Side-chain replacements in a minibinder against an ACB domain-containing protein

The target was a eukaryotic ACB domain-containing protein, possibly one domain of a longer chain. Its binding site combined a lysine-rich helical surface with a loop bearing hydrophobic side chains and an aspartate.

Target sequence: MAQNFELAAEEVKSFVDKLNDQTKLQIYGLYKQATVGDVNIGKPGILDQKGRAKWDAWNANKGKSTEQAKTEYVQVVKANAPADIAKNL

Starting binder, 66 residues: MSLKEEIRKLSYEEQVSIYKILLKRRDKLEDLIMMTKDGKIKKILKEEYDVVYYIIVKFDEVIEEQ

Backbone model:
Amino acid sequence: MAQNFELAAEEVKSFVDKLNDQTKLQIYGLYKQATVGDVNIGKPGILDQKGRAKWDAWNANKGKSTEQAKTEYVQVVKANAPADIAKNL
Amino acid sequence: MSLKEEIRKLSYEEQVSIYKILLKRRDKLEDLIMMTKDGKIKKILKEEYDVVYYIIVKFDEVIEEQ
């Protein structure tokens, strides 16, 4: 689990920019939950719409354990990865 | 004197303009941190990111007082 998380986080860099915004935010939110835990900052102000979207994606995972967040992160990255990357996750 | 007190001395227009510049820098730093593999360079970028983020929060708090 932890080894696959670190590998997924490294591998995702090569293709994440090609994913749709919803999927990018899902990956971001799970990464933050896995590495930081529950959201620990206040929601950004109205003039920061990109920051608010990221905050919402992180907050959507509130309450998940580190292990659950890592597992879900790998699952989402694998599901969206090119075949040659996905087979190793 | 606190950073928020200094920000309050700016006009609303000045506050928003600087805030948006800081948001652009934050977004660029996030991209740079993601792409950078050199640990020493990455650490320097993360340190700047923390400072920029802190300042963004203070601007946000002052702007939301309006």

At the start, the binder's second helix laid V16, Y19 and L23 against the target loop around L47 and D48, while binder R26, D27 and E30 formed salt bridges with target D48, K50 and K54, respectively. All structures and binding changes here were computed, not measured. Each mutant was made from the best binder so far, the incumbent, and compared with it.

The first mutant combined Y19K and L23F. Binder Y19 had rested against target L47 and D48, and binder L23 against D48. Adding the pair was predicted to make binding far weaker. No reliable pose emerged, so the cause was uncertain, though lysine may have been a poor substitute for a ring beside leucine.

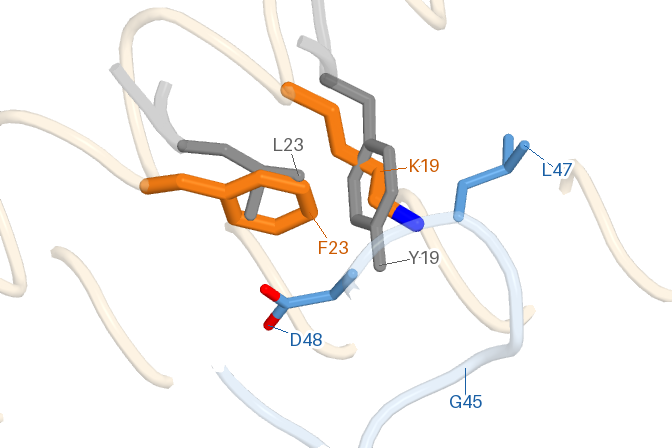
L23F and Y19K near target G45, L47 and D48, with old side chains gray, new ones orange and target residues blue. Throughout, dashed lines are the polar contacts of just the one model drawn; the description keeps to bonds found in a majority of the models.

L23K, R26Y and E30Y replaced a leucine touching target D48 and the salt-bridge partners of target D48 and K54. Predicted affinity turned out far lower. The mutant could not be placed with confidence; removing two complementary charges plausibly contributed.

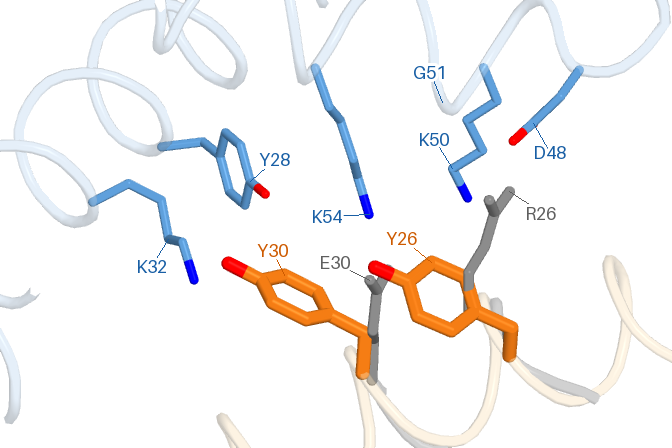
R26Y and E30Y laid onto the earlier design's pose, near target Y28, K32, D48, K50 and K54.

K9L changed a first-helix residue with no stable target contact, and K37N a loop residue that grazed target E10. Next to the incumbent, this mutant was predicted to bind better, and both replacements were kept. Binder L9 stayed out of contact, while N37 hydrogen-bonded to target K13. A neutral amide may have suited that lysine better than another positive charge, although neither replacement was tested alone.

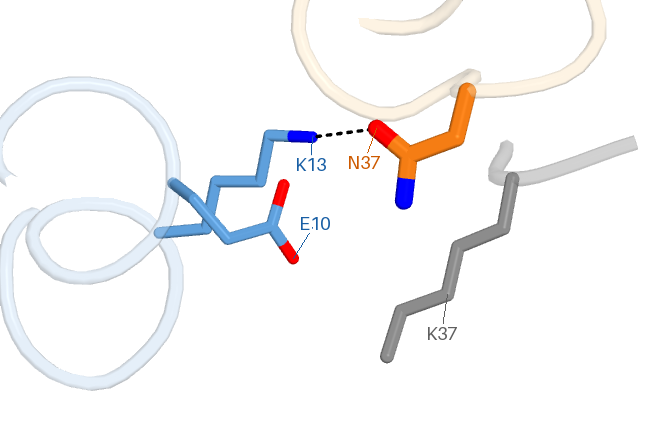
K37N beside target E10 and K13.

K40R altered a third-helix lysine that had no lasting contact with the target. In the model, it left the binder about as sticky as before and was not kept. The arginine also found no partner, and a new contact between binder I63 and target L47 brought no evident benefit.

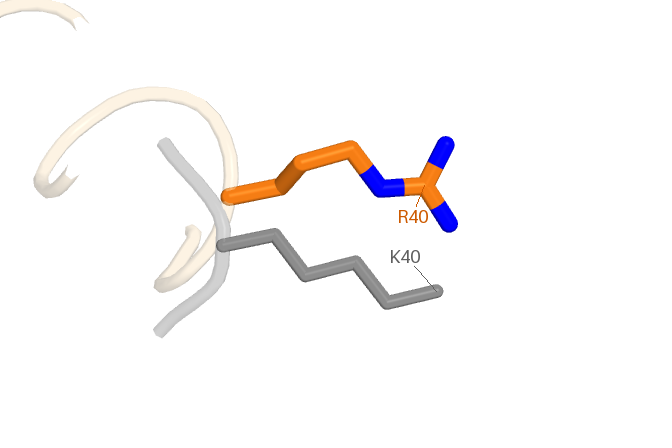
K40R, with no target residue near enough to draw.

Y19Q and M35E changed second-helix residues that lay against the target's L47 and D48 and its K13, respectively. Computed affinity fell sharply relative to the incumbent. Binder Q19 only brushed target L47, binder E35 held no contact, and binder N37 lost its bond to target K13. Lost packing at either position could have explained the fall.

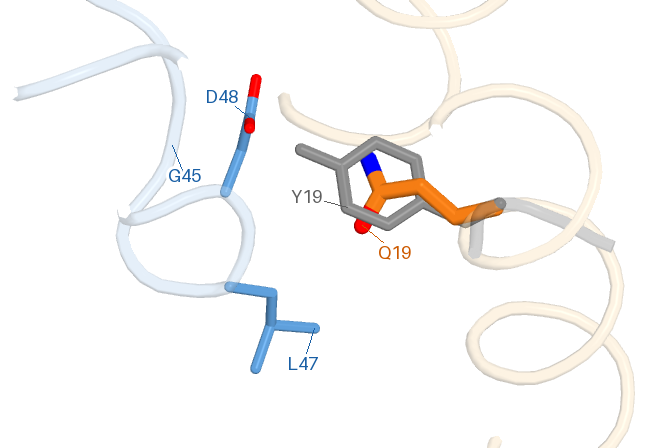
Y19Q near target G45, L47 and D48.

Y19I replaced the ring lying on target L47 and D48, and R26K the arginine paired with D48. Adding them was expected to weaken binding. Binder K26 kept the salt bridge, but I19 scarcely reached target L47, which binder L23 now touched. Binder D27 left target K50 and sat near the like-charged target D48, suggesting a less favorable arrangement of charges.

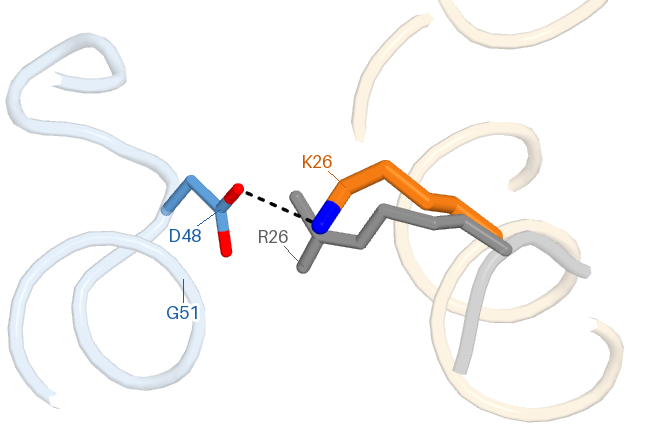
R26K near target D48 and G51.

M34F replaced a second-helix methionine that made a backbone hydrogen bond with target K13. Predicted affinity came out higher, and this mutant became the incumbent. Binder F34 kept that bond and nestled against target V12, K13 and Y31, while binder N37 gained a hydrogen bond to target E10. The rigid ring probably filled this largely nonpolar patch better than flexible methionine.

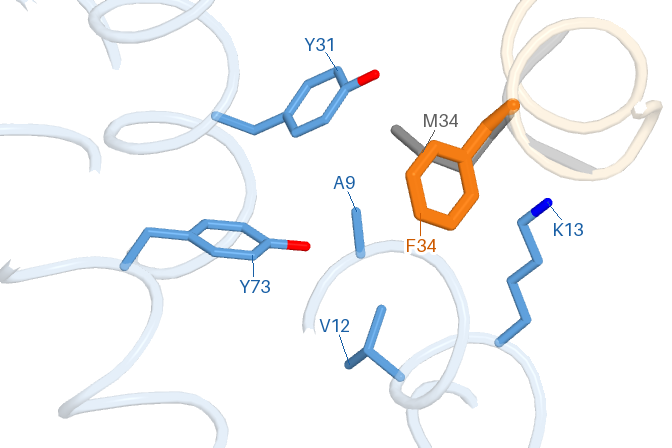
M34F among target A9, V12, K13, Y31 and Y73.

Y19E, D60M and E64L came together. Binder Y19 had covered target L47 and D48, while third-helix D60 and E64 hydrogen-bonded to the backbone of target G45 and I46. Against the incumbent, the mutant was predicted to bind far worse. It gave no dependable pose, though a glutamate near target D48 could have added repulsion to the loss of those contacts.

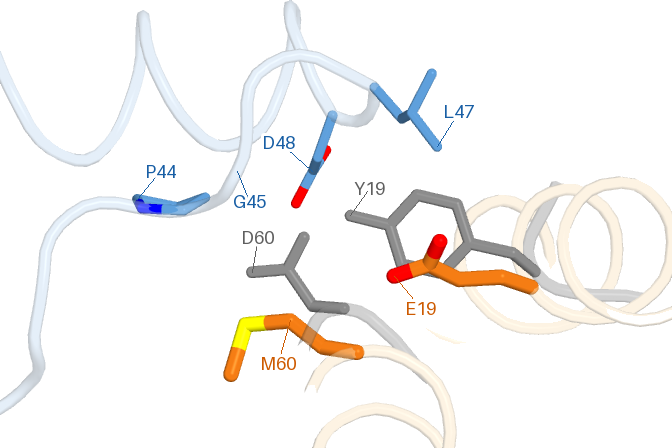
Y19E and D60M near target P44, G45, L47 and D48.

F34Y, M35D and D60Y altered the ring on target V12, K13 and Y31, the methionine on target K13, and the aspartate bonded to target G45. Together they rendered the modelled binder far less sticky. With no trustworthy pose, the loss could not be assigned to any one replacement.

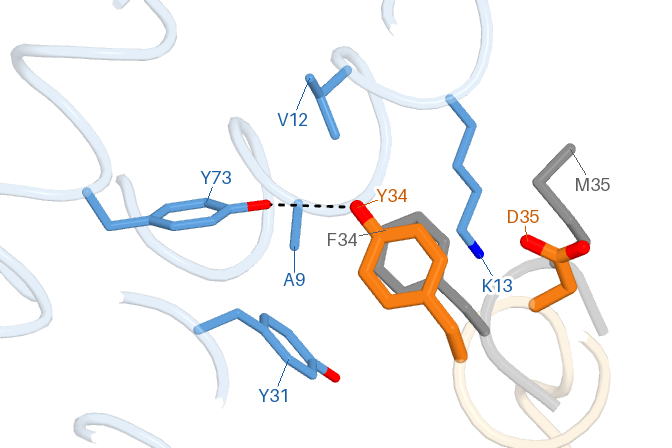
F34Y and M35D near target A9, V12, K13, Y31 and Y73.

Y53D and E64D shortened third-helix residues that touched target I41 and the backbone of target I46, respectively. Computed affinity decreased relative to the incumbent. Neither aspartate held a contact, and those losses apparently outweighed new packing and a hydrogen bond between binder E30 and target Y28.

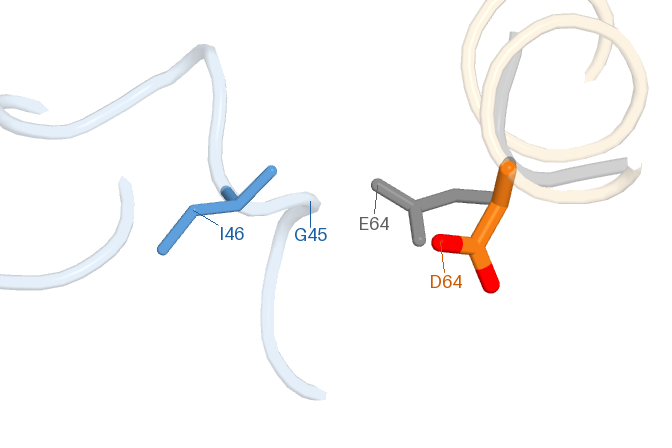
E64D near target G45 and I46.

K20F and L32M in the second helix, with V51T in the third, changed residues that lacked steady target contacts. Adding them was predicted to tighten binding, and all three were carried forward. Only binder F20 reached the target, grazing L47. Binder E30 gained packing and a hydrogen bond with target Y28 and a salt bridge with target K32, while binder V16 and Y19 lost touch with target L47 and D48, respectively. A shift in seating may have helped, but no single replacement could be credited.

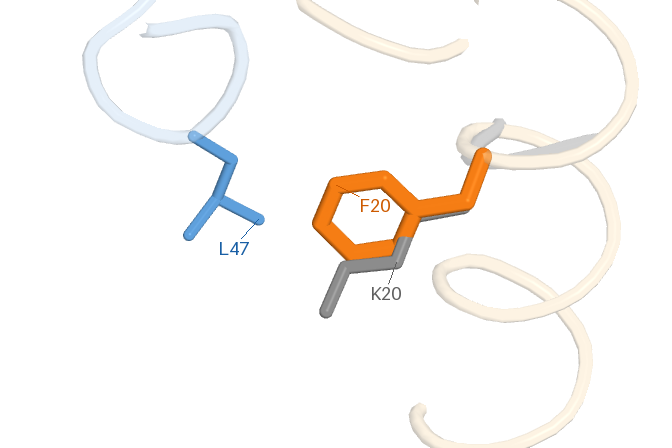
K20F beside target L47.

L23F and F34Y enlarged the leucine on target D48 and the ring that now touched target A9, V12, K13 and Y31. Predicted affinity proved far lower. Yet binder F23 added contact with target L47, and binder Y34 hydrogen-bonded to target Y73 and the backbone of target A9. These contacts did not explain the loss; crowding or the cost of burying a hydroxyl were possibilities.

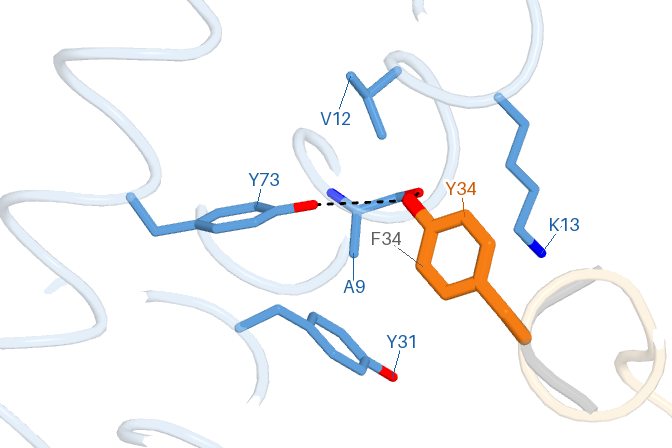
F34Y among target A9, V12, K13, Y31 and Y73.

L23A trimmed the leucine against target D48, and D60N neutralized the aspartate bonded to the backbone of target G45. Compared with the incumbent, the mutant was expected to bind far worse. Both new residues only skimmed their partners, and binder D27 lost its salt bridge to target K50, although binder V16 and Y19 regained their earlier loop contacts. Alanine may have been too small to support the target loop.

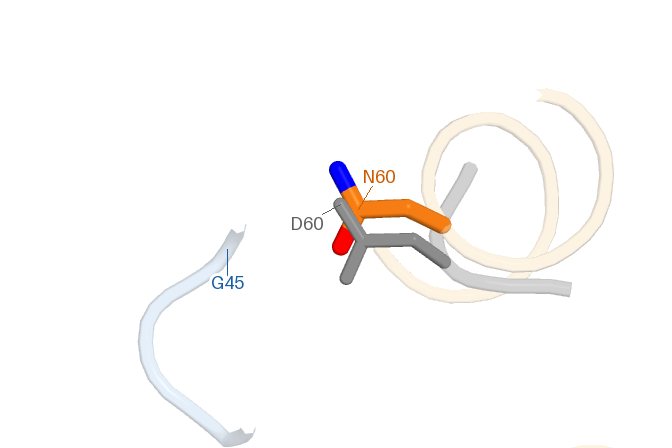
D60N beside target G45.

K42R changed a third-helix lysine that by then had no steady target contact. It made the modelled binder neither clearly more nor less sticky, and the incumbent stayed. The arginine remained unengaged, and binder E30 lost its salt bridge to target K32 at little apparent cost.

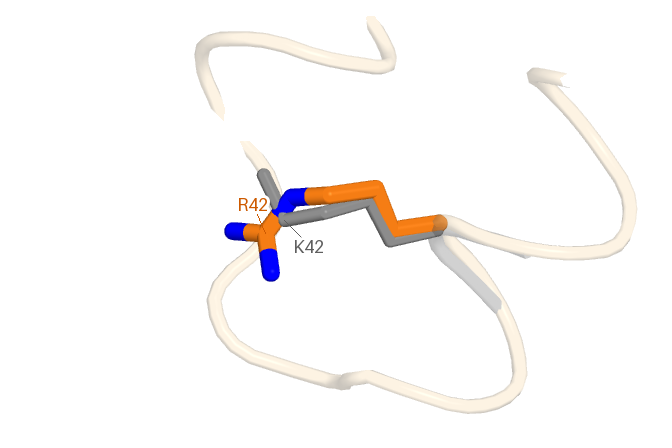
K42R, with no target residue close enough to show.

D60N alone revisited the aspartate bonded to target G45. Computed affinity roughly matched the incumbent's, and the replacement was not kept. Binder N60 made only glancing contact, suggesting that the hydrogen bond was dispensable and that L23A had driven the loss in the earlier pair.

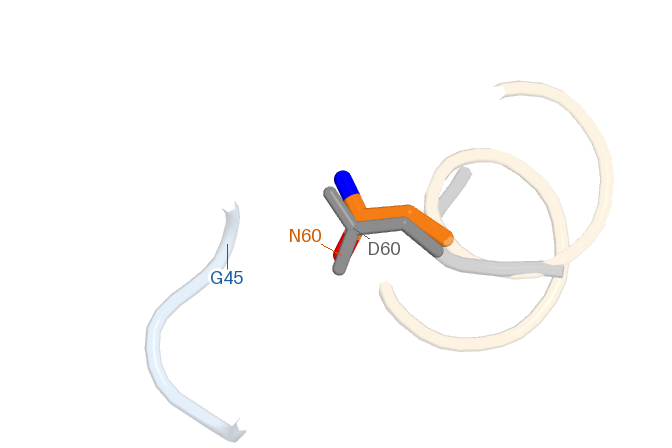
D60N near target G45.

F34W enlarged the ring on target A9, V12, K13 and Y31, and E64N changed a residue lightly touching target G45 and I46. Adding both was predicted to weaken binding. Binder W34 kept its backbone bond but traded packing on target A9 and K13 for target V16. Binder N64 made no stable contact, and D60 lost its bond to target G45. Tryptophan may have been too bulky to sit as phenylalanine had, though its effect was not isolated.

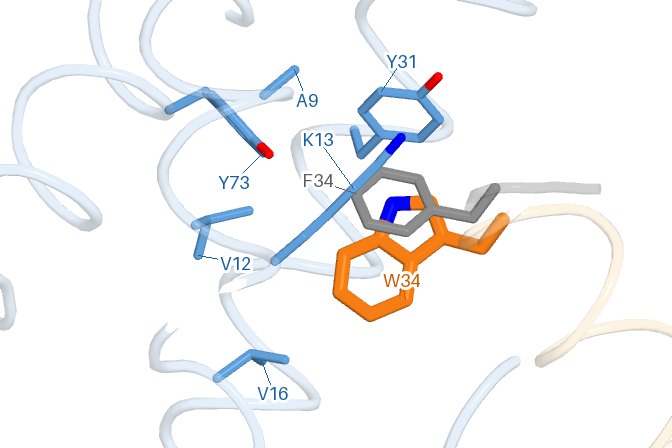
F34W among target A9, V12, K13, V16, Y31 and Y73.

M35W replaced the methionine that met target K13 through both packing and a backbone hydrogen bond. Predicted affinity turned out far lower. Binder W35 still touched that lysine but lost the bond, binder F34 reached target V16, and binder E30 parted from target Y28 and K32. The large ring probably shifted the helix on the target.

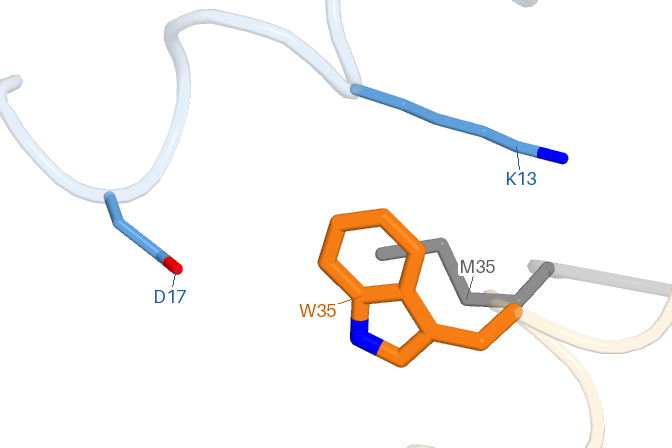
M35W near target K13 and D17.

Y19R and M35D put charges in place of the residues resting on target L47 and K13. Next to the incumbent, this mutant was predicted to bind far worse. No convincing pose was found. Although the new charges looked complementary to target D48 and K13, they apparently could not substitute for the original packing.

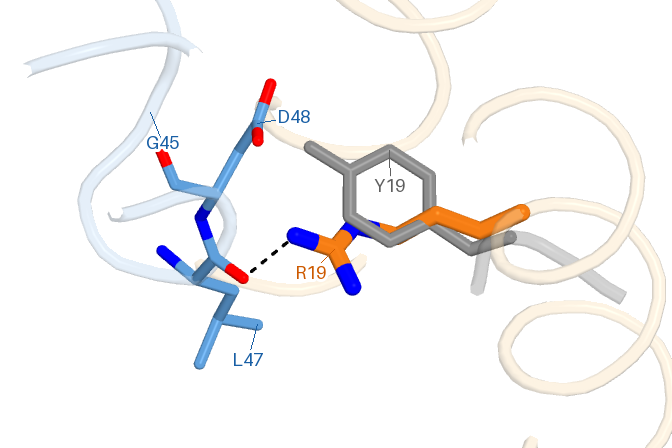
Y19R near target G45, L47 and D48.

The best design overall carried K9L, K20F, L32M, M34F, K37N and V51T. It was predicted to bind far better than the starting binder, and its interface was modelled with confidence.

Final sequence: MSLKEEIRLLSYEEQVSIYFILLKRRDKLEDMIFMTNDGKIKKILKEEYDTVYYIIVKFDEVIEEQ

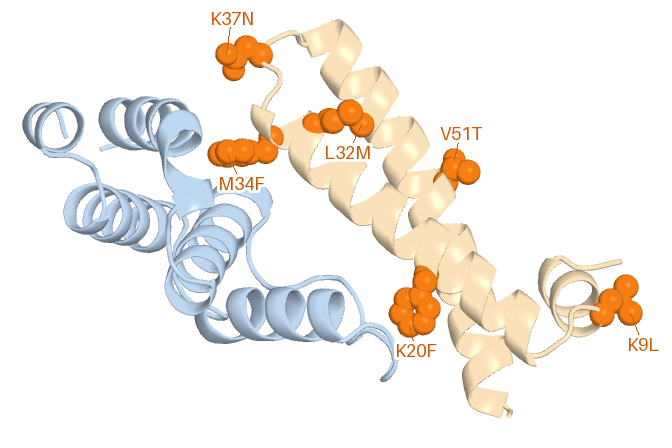
The whole final complex, with the target pale blue, the binder pale orange and side chains that differ from the start as orange spheres.

The predictions favored a binder whose second helix carried the interface, with packing at both ends and matched charges between. At one end, they preferred phenylalanine at binder position 34, against target A9, V12, K13 and Y31, the only gain traced to a single replacement. Beside it, they favored flexible methionine at 35 and, less certainly, asparagine at 37 to hydrogen-bond with target E10 and K13. At the other end, they favored tyrosine at 19 and mid-sized leucine at 23 against target L47 and D48. In between, the best design kept binder R26 opposite target D48, binder D27 opposite target K50, and binder E30 among target Y28, K32 and K54. On the binder's third helix, Y53 covered target I41, while D60 tolerated an amide.

The predictions argued most directly against tryptophan at binder position 35. Every mutant that removed binder Y19, resized L23, enlarged F34 or made position 35 acidic also fared worse, although those replacements always came with others. Swapping lysine for arginine away from the contacts offered nothing, and close fit appeared to matter more than extra hydrogen bonds or charges.